Client: The target is the actinomycete pyridoxamine 5'-phosphate oxidase N-terminal domain-containing protein, and the binder is an antibody Fv. Residues are numbered sequentially along each chain.

Target: MTSAQERFGSARVARLATVGSNPAGSNPVGSNTVESNTVGSETVPHLVPIVFALDSDGRTDAIYSCVDHKPKRTQRLRRLANIAANPAVSLLVDHYDDDWTALWWVRVDGRAAVVDADSPAGSTAIDVLAEKYAQYRTDRPDGPVIVVRDLRWHEWVARP

Starting antibody, heavy and light chains: VH: QVQLVQSGGEVKKPGASVKVSCKASGYISTGPYSSWVRQAPGQGLEWMGWIDPYVDMTKYAQKVQGRVSMTIDTHTSTANMELRSLRSDDTAVYYCAKQIIIIIPDGEYTNKLVWGQGTTVTVSS VL: DVVMTQSPLSLPVTLGQPASISCRSSQSLAKGNRKRPLSWFQQRPGQSPRRLIYKTSNRASGVPDRFSGSGSGTDFTLKISRVEAEDVGVYYCMQTLDATYTFGGGTKVEIK

Backbone model:
Amino acid sequence: MTSAQERFGSARVARLATVGSNPAGSNPVGSNTVESNTVGSETVPHLVPIVFALDSDGRTDAIYSCVDHKPKRTQRLRRLANIAANPAVSLLVDHYDDDWTALWWVRVDGRAAVVDADSPAGSTAIDVLAEKYAQYRTDRPDGPVIVVRDLRWHEWVARP
Amino acid sequence: QVQLVQSGGEVKKPGASVKVSCKASGYISTGPYSSWVRQAPGQGLEWMGWIDPYVDMTKYAQKVQGRVSMTIDTHTSTANMELRSLRSDDTAVYYCAKQIIIIIPDGEYTNKLVWGQGTTVTVSS
Amino acid sequence: DVVMTQSPLSLPVTLGQPASISCRSSQSLAKGNRKRPLSWFQQRPGQSPRRLIYKTSNRASGVPDRFSGSGSGTDFTLKISRVEAEDVGVYYCMQTLDATYTFGGGTKVEIK
């Protein structure tokens, strides 16, 4: 496991970026243009904090995050819809310190899928998440699971 | 609408091998797992195994362990099952099934299990 | 492997009346805090199977509310509150504990 993977995997929260579109009719007015009256979709970023787990034990590196099966309609469902339409995602973990020689961040880019909790991938992902988060051992998630694969690692570490 | 289309029926002799394919149409693959189930004439359903590309794992039923191989090409959404060293009691209809997740913007999540039409494999001398 | 035993093997029913099918596993399907991993399938004559119930009691998309599932441990039940003509076929339970799946032997539902 690389230094980037160790820093990232040890973090408790990452920021998950997905690519979305505005619903029809919610396009900003005046962005314009062209004669597309029926569709106002624009590509928009969506960014939310997540709890996650890095699975690097096996033959394949993956990042898992799960979503409550019975949510209010909010950011949780937006990220799932975004992933279903466009699987490209990024995750960021960083470290801030007032001593700027101690700064770092790690970004991982990958392709995400949504799987069911009962699928082999979903069950495996939830088991790994439950090793990291006691809340999931107490109340096991049964909603959709985000699986991120094809991981490409980028890091920056300040010089002392 | 997602459909699973399986390869055509086959007649084989004992000792031969068969490969059954299962292709999803109308679905952009995110790599959902595939399960294989067979049904001998006049008999019940028998699970053969699954393959899940998101964890690079396969699991086979004990009765066919060692004779079966399952693969999936996530780029083409095509699953394949090969059964080797065929016996007469392998005569059956072979089904593939895939779990499909449908997510509608603004909050609908649907879990659907879709089945192929079945592929008849007949093993006779 | 977990053995799933269904009863009855054949269930003649009267239209409009309730029907009940039992499924028993050779070992408990409860493991830690995991949900009960039991599904019910319907296979109409000449058709591919379809899933009616998953996670013991959740109806799959498009399944009428006259179908309900219940149970825990080793004992599970599928109920049809009022049988309709389209409900003829064979019903199977299936367990998914420990990623090794097993079907029950089937229950044939037919109209008297």

Consultant: Structures and outcomes alike are computed, not measured: each mutation's effect is inferred from how a structure prediction model rates the modelled interface.

Client: Take heavy-chain p.Asp52Leu/p.Tyr54Phe/p.Ile103Asn/p.Asp106Glu. In CDR-H2, Asp52 packs on the target's Pro120 and Ala121 and hydrogen-bonds to the backbone of Ala121, while Tyr54 packs on Ala113, Val115 and Val147 and its backbone bonds to Arg149. In CDR-H3, Ile103 packs on Leu80, Ala81 and Val114, and Asp106 forms a salt bridge with Arg78 and a backbone bond to Arg73. How does the mutant compare with the start?

Consultant: It ranks level with the start, which remains the current lead. Leu52 now packs on the target's Val115 and Phe54 on Arg111, Ala112 and Ala113, but Asn103 holds nothing steadily and Glu106 only grazes Leu77 and Ala81. The pose shifts, and heavy-chain Tyr33 gains a hydrogen bond to the backbone of Ala121. Probably the new contacts roughly offset the lost ones.

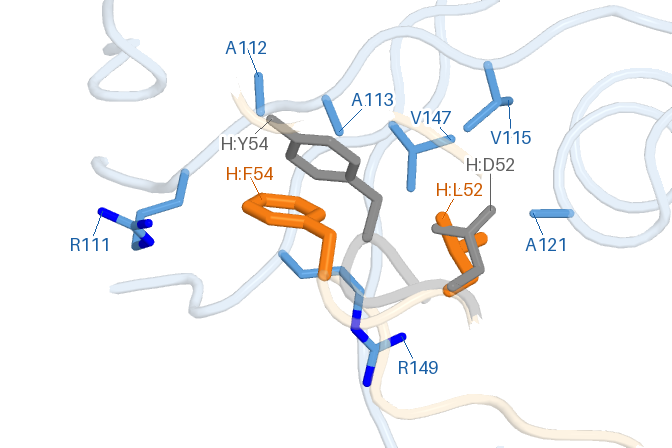
Heavy-chain p.Tyr54Phe and p.Asp52Leu near target Ala113, Val115, Ala121 and Arg149, with the old side chains in gray, the new in orange and the target in blue; the old binder is laid onto the new pose. Each close-up shows one of several predicted models, with close polar atoms joined by dashes; the text goes by what most predictions agree on, which may be fewer bonds.

Client: Next is heavy-chain p.Asp56Tyr/p.Ile103Asp/p.Tyr109Ile with light-chain p.Lys35His. Asp56, in CDR-H2, hydrogen-bonds to the target's Thr60 and pairs with Arg149. Ile103 sits on Leu80, Ala81 and Val114; Tyr109, also in CDR-H3, bonds to Asp116 and packs on Pro144. Lys35, in CDR-L1, has no steady contact.

Consultant: This mutant is a much poorer predicted binder, so the start is still the current lead. Tyr56 keeps a hydrogen bond to the target's Arg149 but not the salt bridge, Asp103 loses its contacts, Ile109 moves to Leu80, and His35 merely brushes Asp142. A likely factor is that charged Asp103 suits a largely nonpolar patch poorly, though four mutations arrive together.

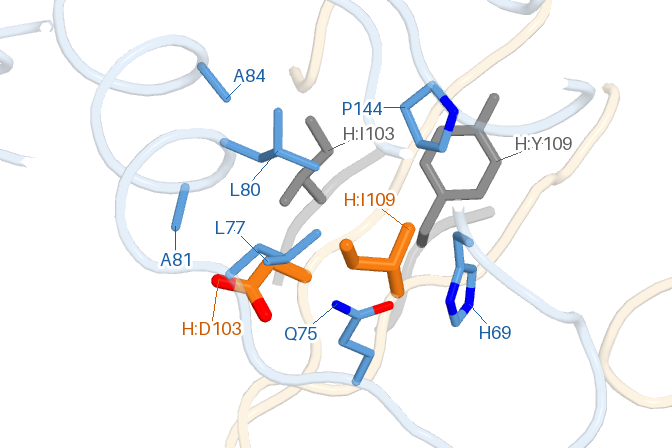
Heavy-chain p.Tyr109Ile and p.Ile103Asp near target Leu77, Leu80, Ala81 and Pro144.

Client: What about heavy-chain p.Tyr33Phe/p.Asp52Asn/p.Pro105Lys with light-chain p.Lys35Arg? Tyr33, in CDR-H1, packs on the target's Ser119 and Pro120. Asp52 holds Pro120 and Ala121, Pro105 in CDR-H3 just grazes Ala81, and Lys35 is unengaged.

Consultant: It is predicted to bind much worse, and the start stays in place. The model finds no dependable placement for the mutant, so there are no new contacts to interpret. The result cannot be pinned on any one of the four mutations.

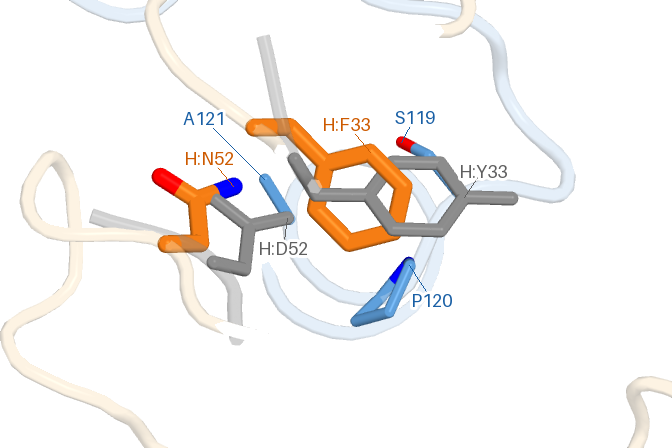
Heavy-chain p.Asp52Asn and p.Tyr33Phe near target Ser119, Pro120 and Ala121.

Client: Now heavy-chain p.Pro105Val/p.Tyr109Arg, both in CDR-H3. Pro105 has only that light touch on the target's Ala81; Tyr109 hydrogen-bonds to Asp116 and packs on Pro144.

Consultant: The mutant ranks worse, and the start is kept. Arg109 still packs on the target's Pro144 but loses the bond to Asp116, while Val105 grazes Arg78 and Ala81. The pose also shifts, and light-chain Arg34 no longer packs on Arg140. Losing the Asp116 bond may contribute, but the two mutations aren't separated.

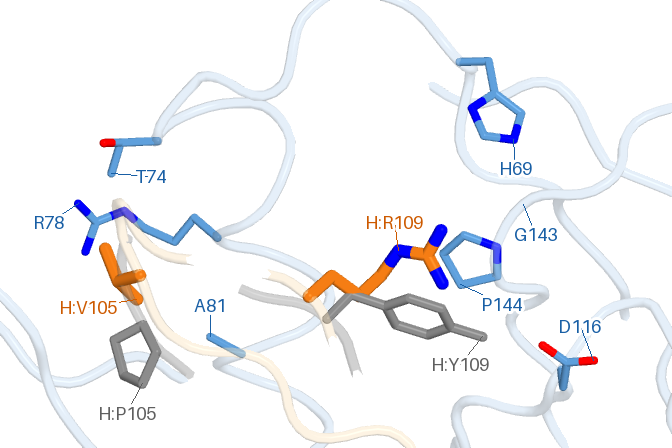
Heavy-chain p.Tyr109Arg and p.Pro105Val near target Arg78, Ala81, Asp116 and Pro144.

Client: Consider heavy-chain p.Asp52Glu/p.Tyr54Phe/p.Ile103Tyr/p.Tyr109Phe. Before the change, Asp52 holds the target's Pro120 and Ala121, Tyr54 covers Ala113, Val115 and Val147, Ile103 packs on Leu80, Ala81 and Val114, and Tyr109 reaches Asp116 and Pro144.

Consultant: This is a much poorer predicted binder; the start remains the current lead. Again the model gives no trustworthy arrangement, so the new side chains' contacts can't be read. Nothing here isolates the cause, and p.Tyr54Phe also appears in the mutant that ranks level.

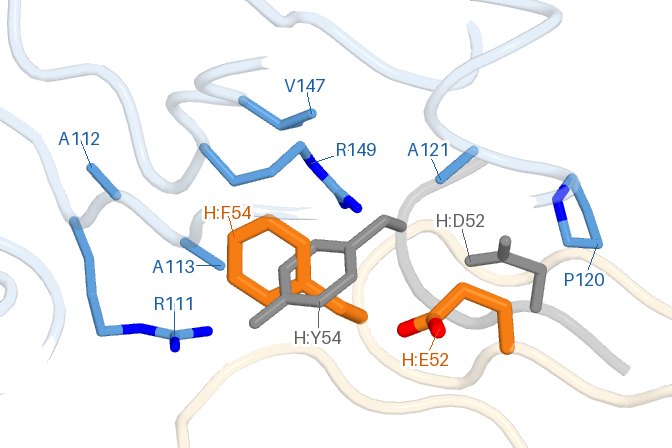
Heavy-chain p.Tyr54Phe and p.Asp52Glu near target Ala113, Pro120, Ala121 and Arg149.

Client: Then heavy-chain p.Tyr54Asn/p.Val55Ile, side by side in CDR-H2. Tyr54 packs on the target's Ala113, Val115 and Val147, with a backbone bond to Arg149; Val55 packs on Ala121 and Thr124.

Consultant: The pair ranks better and becomes the current lead. Asn54 keeps only the packing on the target's Val115, whereas Ile55 holds Ala121 and Thr124 and adds Pro120. Light-chain Asn33 also gains a hydrogen bond to the backbone of Tyr136. Ile55's slightly larger nonpolar side chain plausibly helps, but the pair is not tested apart.

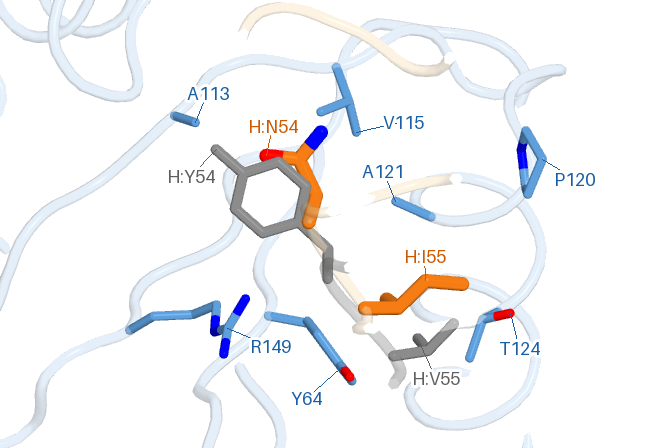
Heavy-chain p.Val55Ile and p.Tyr54Asn near target Val115, Pro120, Ala121 and Thr124.

Client: On that lead, try heavy-chain p.Met57Lys/p.Ile101Leu/p.Tyr109Pro with light-chain p.Lys35Thr. Met57, in CDR-H2, grazes the target's Arg59. In CDR-H3, Ile101 packs on Val115 and Asp116, and Tyr109 packs on Pro71 and Pro144 and bonds to Asp116. Lys35 is idle.

Consultant: This mutant is a better predicted binder and is the new current lead. Leu101 packs on the target's Val114 and Val115, Pro109 lightly touches Leu77, Leu80 and Pro144, and neither Lys57 nor Thr35 makes steady contact. Elsewhere, heavy-chain Thr30 packs on Val114, Ile103 reaches Ala84 and Glu108 pairs with Arg73, while light-chain Asn33 loses Tyr136. One plausible gain is nonpolar Leu101 meeting two valines instead of a valine and an acidic residue.

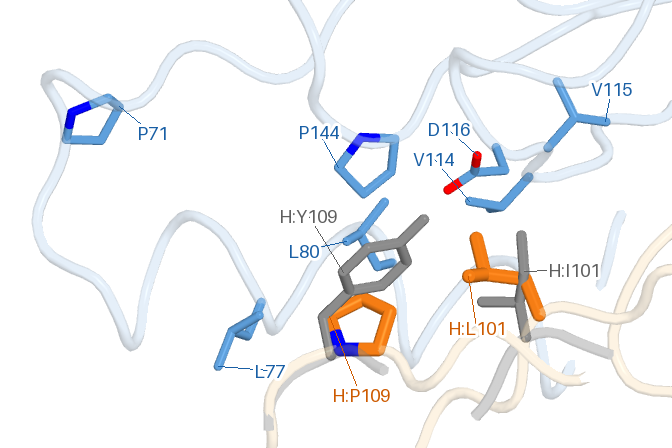
Heavy-chain p.Ile101Leu and p.Tyr109Pro near target Val114, Val115, Asp116 and Pro144.

Client: How about heavy-chain p.Trp50Tyr/p.Gln99Asn/p.Ile103Lys with light-chain p.Lys55Pro? Trp50, in CDR-H2, packs on the target's Pro120; Gln99, in CDR-H3, grazes Asp116 and Ser119; Ile103 packs on Leu80, Ala81, Ala84 and Val114. Lys55, in CDR-L2, packs on and pairs with Asp118 and hydrogen-bonds to the backbone of Asp142.

Consultant: It is predicted to bind much worse, so the current lead is unchanged. Tyr50 keeps the target's Pro120 and Asn99 gains a bond to Asp116, yet Lys103 retains only Ala84 and Pro55 packs only on Asp142. The pose shifts too. Uncharged Pro55 cannot replace the lysine's salt bridge, which may be part of the loss.

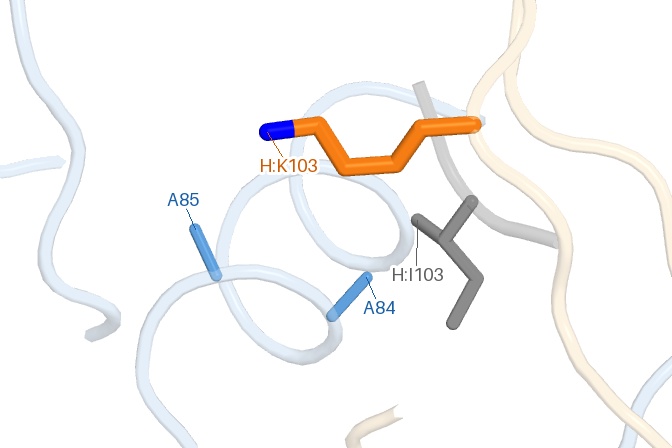
Heavy-chain p.Ile103Lys near target Ala84 and Ala85, with the old binder laid onto the new pose.

Client: And heavy-chain p.Thr30Ile/p.Glu108Arg? Thr30, in CDR-H1, packs on the target's Val114; Glu108, in CDR-H3, forms salt bridges with Arg73 and Arg76.

Consultant: The mutant ranks worse, leaving the current lead as it was. Ile30 packs on the target's Pro87 instead, and Arg108 only skims Leu77. Reversing the charge at 108 likely replaces attraction to two arginines with repulsion, though p.Thr30Ile could also matter.

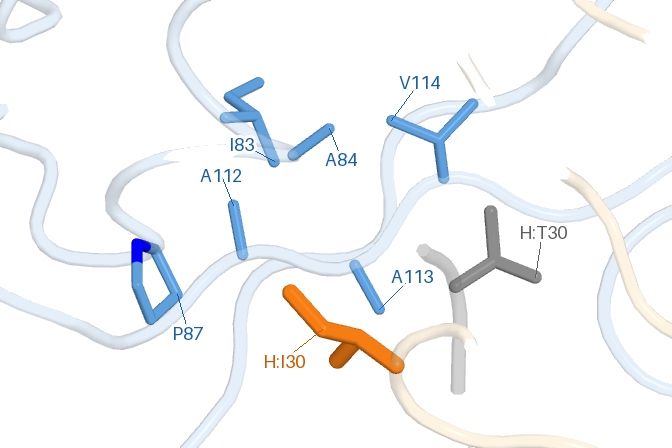
Heavy-chain p.Thr30Ile near target Ala84, Pro87, Ala113 and Val114.

Client: Next, heavy-chain p.Ile55Trp with light-chain p.Lys55Asp. The heavy-chain Ile55 packs on the target's Pro120, Ala121 and Thr124; the light-chain Lys55 pairs with Asp118 and bonds to the backbone of Asp142.

Consultant: A much poorer predicted binder results, and the current lead stands. The model does not place this mutant reliably, so no replacement contacts can be described. Light-chain Asp55 would put a negative charge where the lysine meets acidic Asp118, a plausible but unisolated problem.

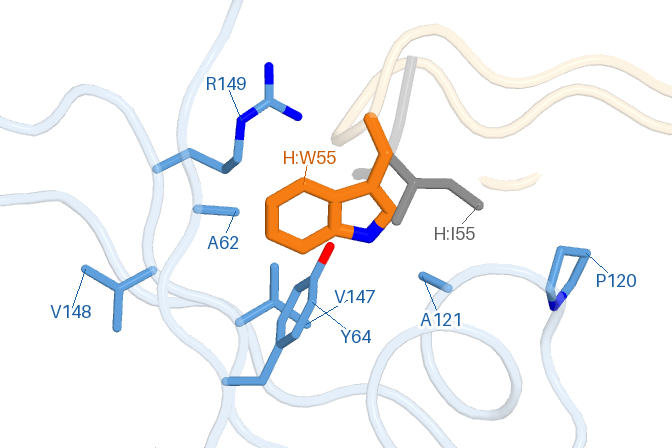
Heavy-chain p.Ile55Trp near target Pro120, Ala121 and Arg149, with the mutant laid onto the earlier design's pose.

Client: Consider heavy-chain p.Ile104Gly, in CDR-H3, with light-chain p.Arg34Lys, in CDR-L1. Neither old residue has a steady contact in the current lead.

Consultant: This mutant is predicted to bind better and takes over as the current lead. Light-chain Lys34 pairs with the target's Asp139, hydrogen-bonds to the backbone of Arg140 and packs on that residue; heavy-chain Gly104 just brushes Ala81. Nearby, light-chain Lys31 packs on Arg140, Asn33 bonds to its backbone, and Lys55 pairs with Asp116. Heavy-chain Glu108 gives up both arginines, and Ile103 leaves Ala81. The new light-chain polar contacts probably outweigh those losses, although p.Ile104Gly is not ruled out as a contributor.

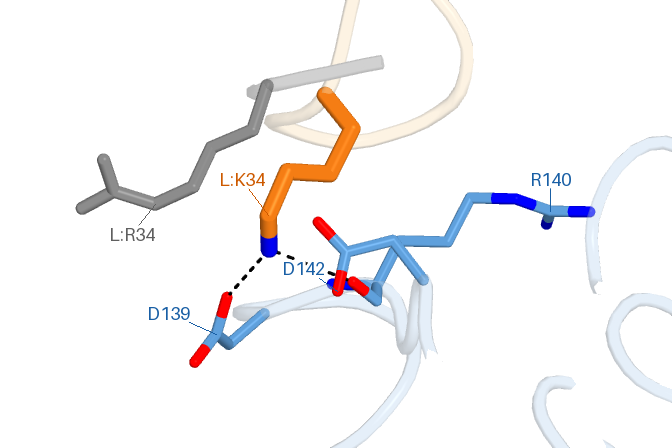
Light-chain p.Arg34Lys near target Asp139, Arg140 and Asp142.

Client: What follows from heavy-chain p.Gly104Leu with light-chain p.Lys55Met? Gly104 only grazes the target's Ala81. Lys55 now pairs with Asp116, packs on Asp118 and bonds to the backbone of Asp142.

Consultant: The mutant ranks worse, so the current lead is retained. Met55 packs on the target's Asp118 and Asp142 but has no charge to pair with Asp116, a likely cost. Leu104 finds no steady partner. The pose shifts as well, with heavy-chain Thr30 losing Val114 and Asn54 losing Val115, so the light-chain mutation can't take all the blame.

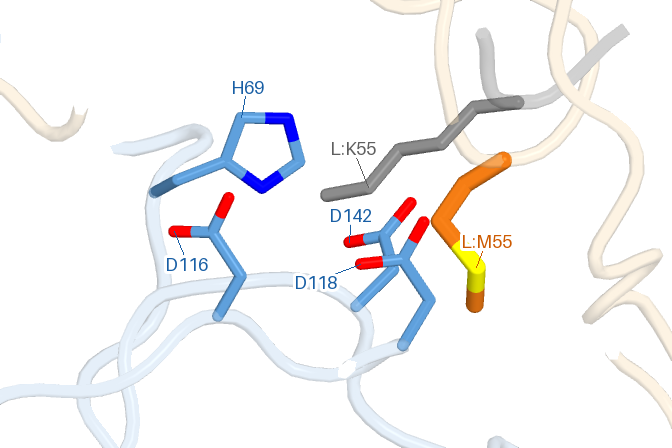
Light-chain p.Lys55Met near target Asp116, Asp118 and Asp142.

Client: Now heavy-chain p.Thr30Val/p.Gly31Tyr/p.Ile55Leu/p.Asn111Tyr. In CDR-H1, Thr30 packs on the target's Val114 and hydrogen-bonds to its backbone, while Gly31 lightly touches Ala113, Val114 and Val115. Ile55 packs on Pro120 and Ala121; Asn111, in CDR-H3, bonds to Asp116.

Consultant: It is a much poorer predicted binder, and the current lead holds. Val30 barely meets the target's Val114, Tyr31 has no steady contact, and Tyr111 packs on Asp116 without the hydrogen bond. Leu55 keeps Pro120 and Ala121 and even adds Thr124. Valine lacks threonine's hydroxyl, so the lost bond at position 30 may contribute; the four mutations remain unseparated.

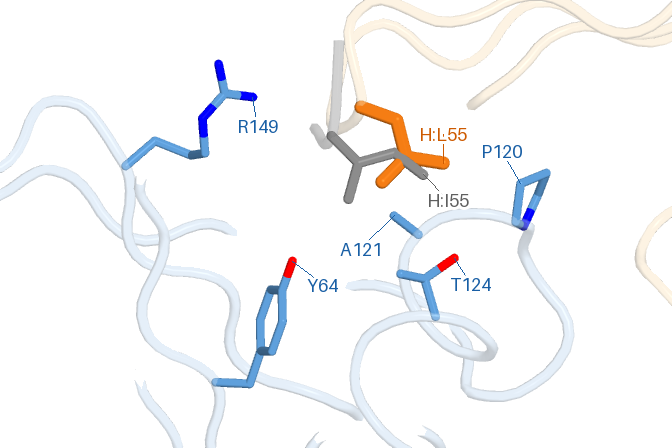
Heavy-chain p.Ile55Leu near target Pro120, Ala121, Thr124 and Arg149.

Client: And light-chain p.Lys31Arg/p.Pro37Leu, both in CDR-L1? Lys31 pairs with the target's Asp127 and packs on Arg140 despite the like charge; Pro37 slightly touches Asp118.

Consultant: The mutant ranks about the same, and the current lead is not replaced. Arg31 reproduces the lysine's contacts, while Leu37 has none that is steady. Light-chain Lys34 also packs on the target's Asp142, and Arg36 pairs with it. Preserving the positive charge at 31 probably explains much of the similarity.

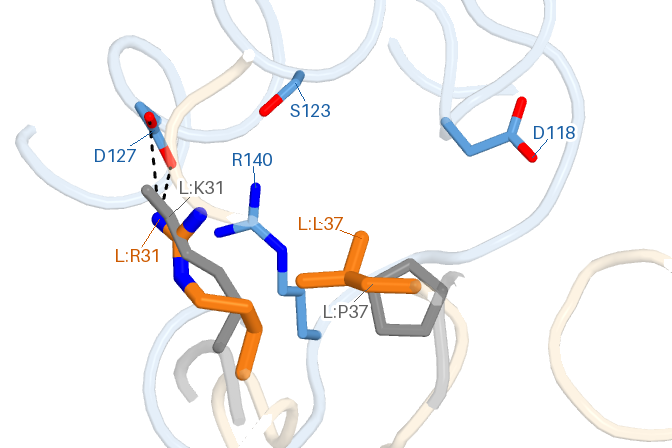
Light-chain p.Lys31Arg and p.Pro37Leu near target Asp118, Asp127 and Arg140.

Client: Which design is best overall?

Consultant: The best is the lead established by heavy-chain p.Ile104Gly with light-chain p.Arg34Lys, which also carries heavy-chain p.Tyr54Asn/p.Val55Ile/p.Met57Lys/p.Ile101Leu/p.Tyr109Pro and light-chain p.Lys35Thr. It is a much better predicted binder than the start, with a confidently modelled interface.

Final antibody, heavy and light chains: VH: QVQLVQSGGEVKKPGASVKVSCKASGYISTGPYSSWVRQAPGQGLEWMGWIDPNIDKTKYAQKVQGRVSMTIDTHTSTANMELRSLRSDDTAVYYCAKQILIIGPDGEPTNKLVWGQGTTVTVSS VL: DVVMTQSPLSLPVTLGQPASISCRSSQSLAKGNKTRPLSWFQQRPGQSPRRLIYKTSNRASGVPDRFSGSGSGTDFTLKISRVEAEDVGVYYCMQTLDATYTFGGGTKVEIK

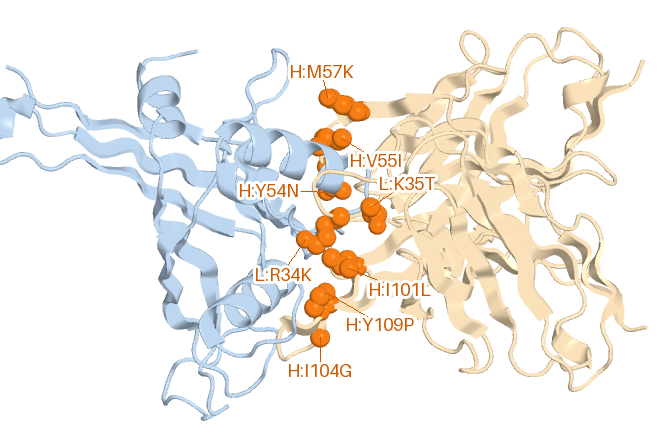
The whole final complex, with the target in pale blue, the antibody in pale orange and the side chains that differ from the start as orange spheres.

Client: What does this target want from a binder?

Consultant: The predictions favor a nonpolar heavy-chain core flanked by light-chain positive charge. Heavy-chain Ile55 covers the target's Pro120 and Ala121, Leu101 covers Val114 and Val115, and Ile103 covers Leu80, Ala84 and Val114. Keep these side chains nonpolar and moderate in size: Trp55 appears in a much poorer mutant, as do Asp103, Lys103 and Tyr103. Shape or context may matter too, since Leu55 also appears in one, while Asn103 appears in a mutant that ranks level.

Around that core, small polar or acidic residues fit: heavy-chain Thr30 at Val114, Asp52 at Ala121, Asp56 at Arg149 and Asn111 at Asp116. Position 109 favors proline in the combination tried, while isoleucine, arginine and phenylalanine all come in poorer mutants.

On the light chain, the target's acidic Asp116, Asp127 and Asp139 favor positive charge at 55, 31 and 34 respectively. Arginine appears to serve as well as lysine at 31, whereas lysine accompanies the gain at 34. Avoid giving up the charge at light-chain 55: proline, aspartate and methionine all appear in poorer mutants, though never alone. Since most mutations are tested together, these are preferences to test singly, not settled rules.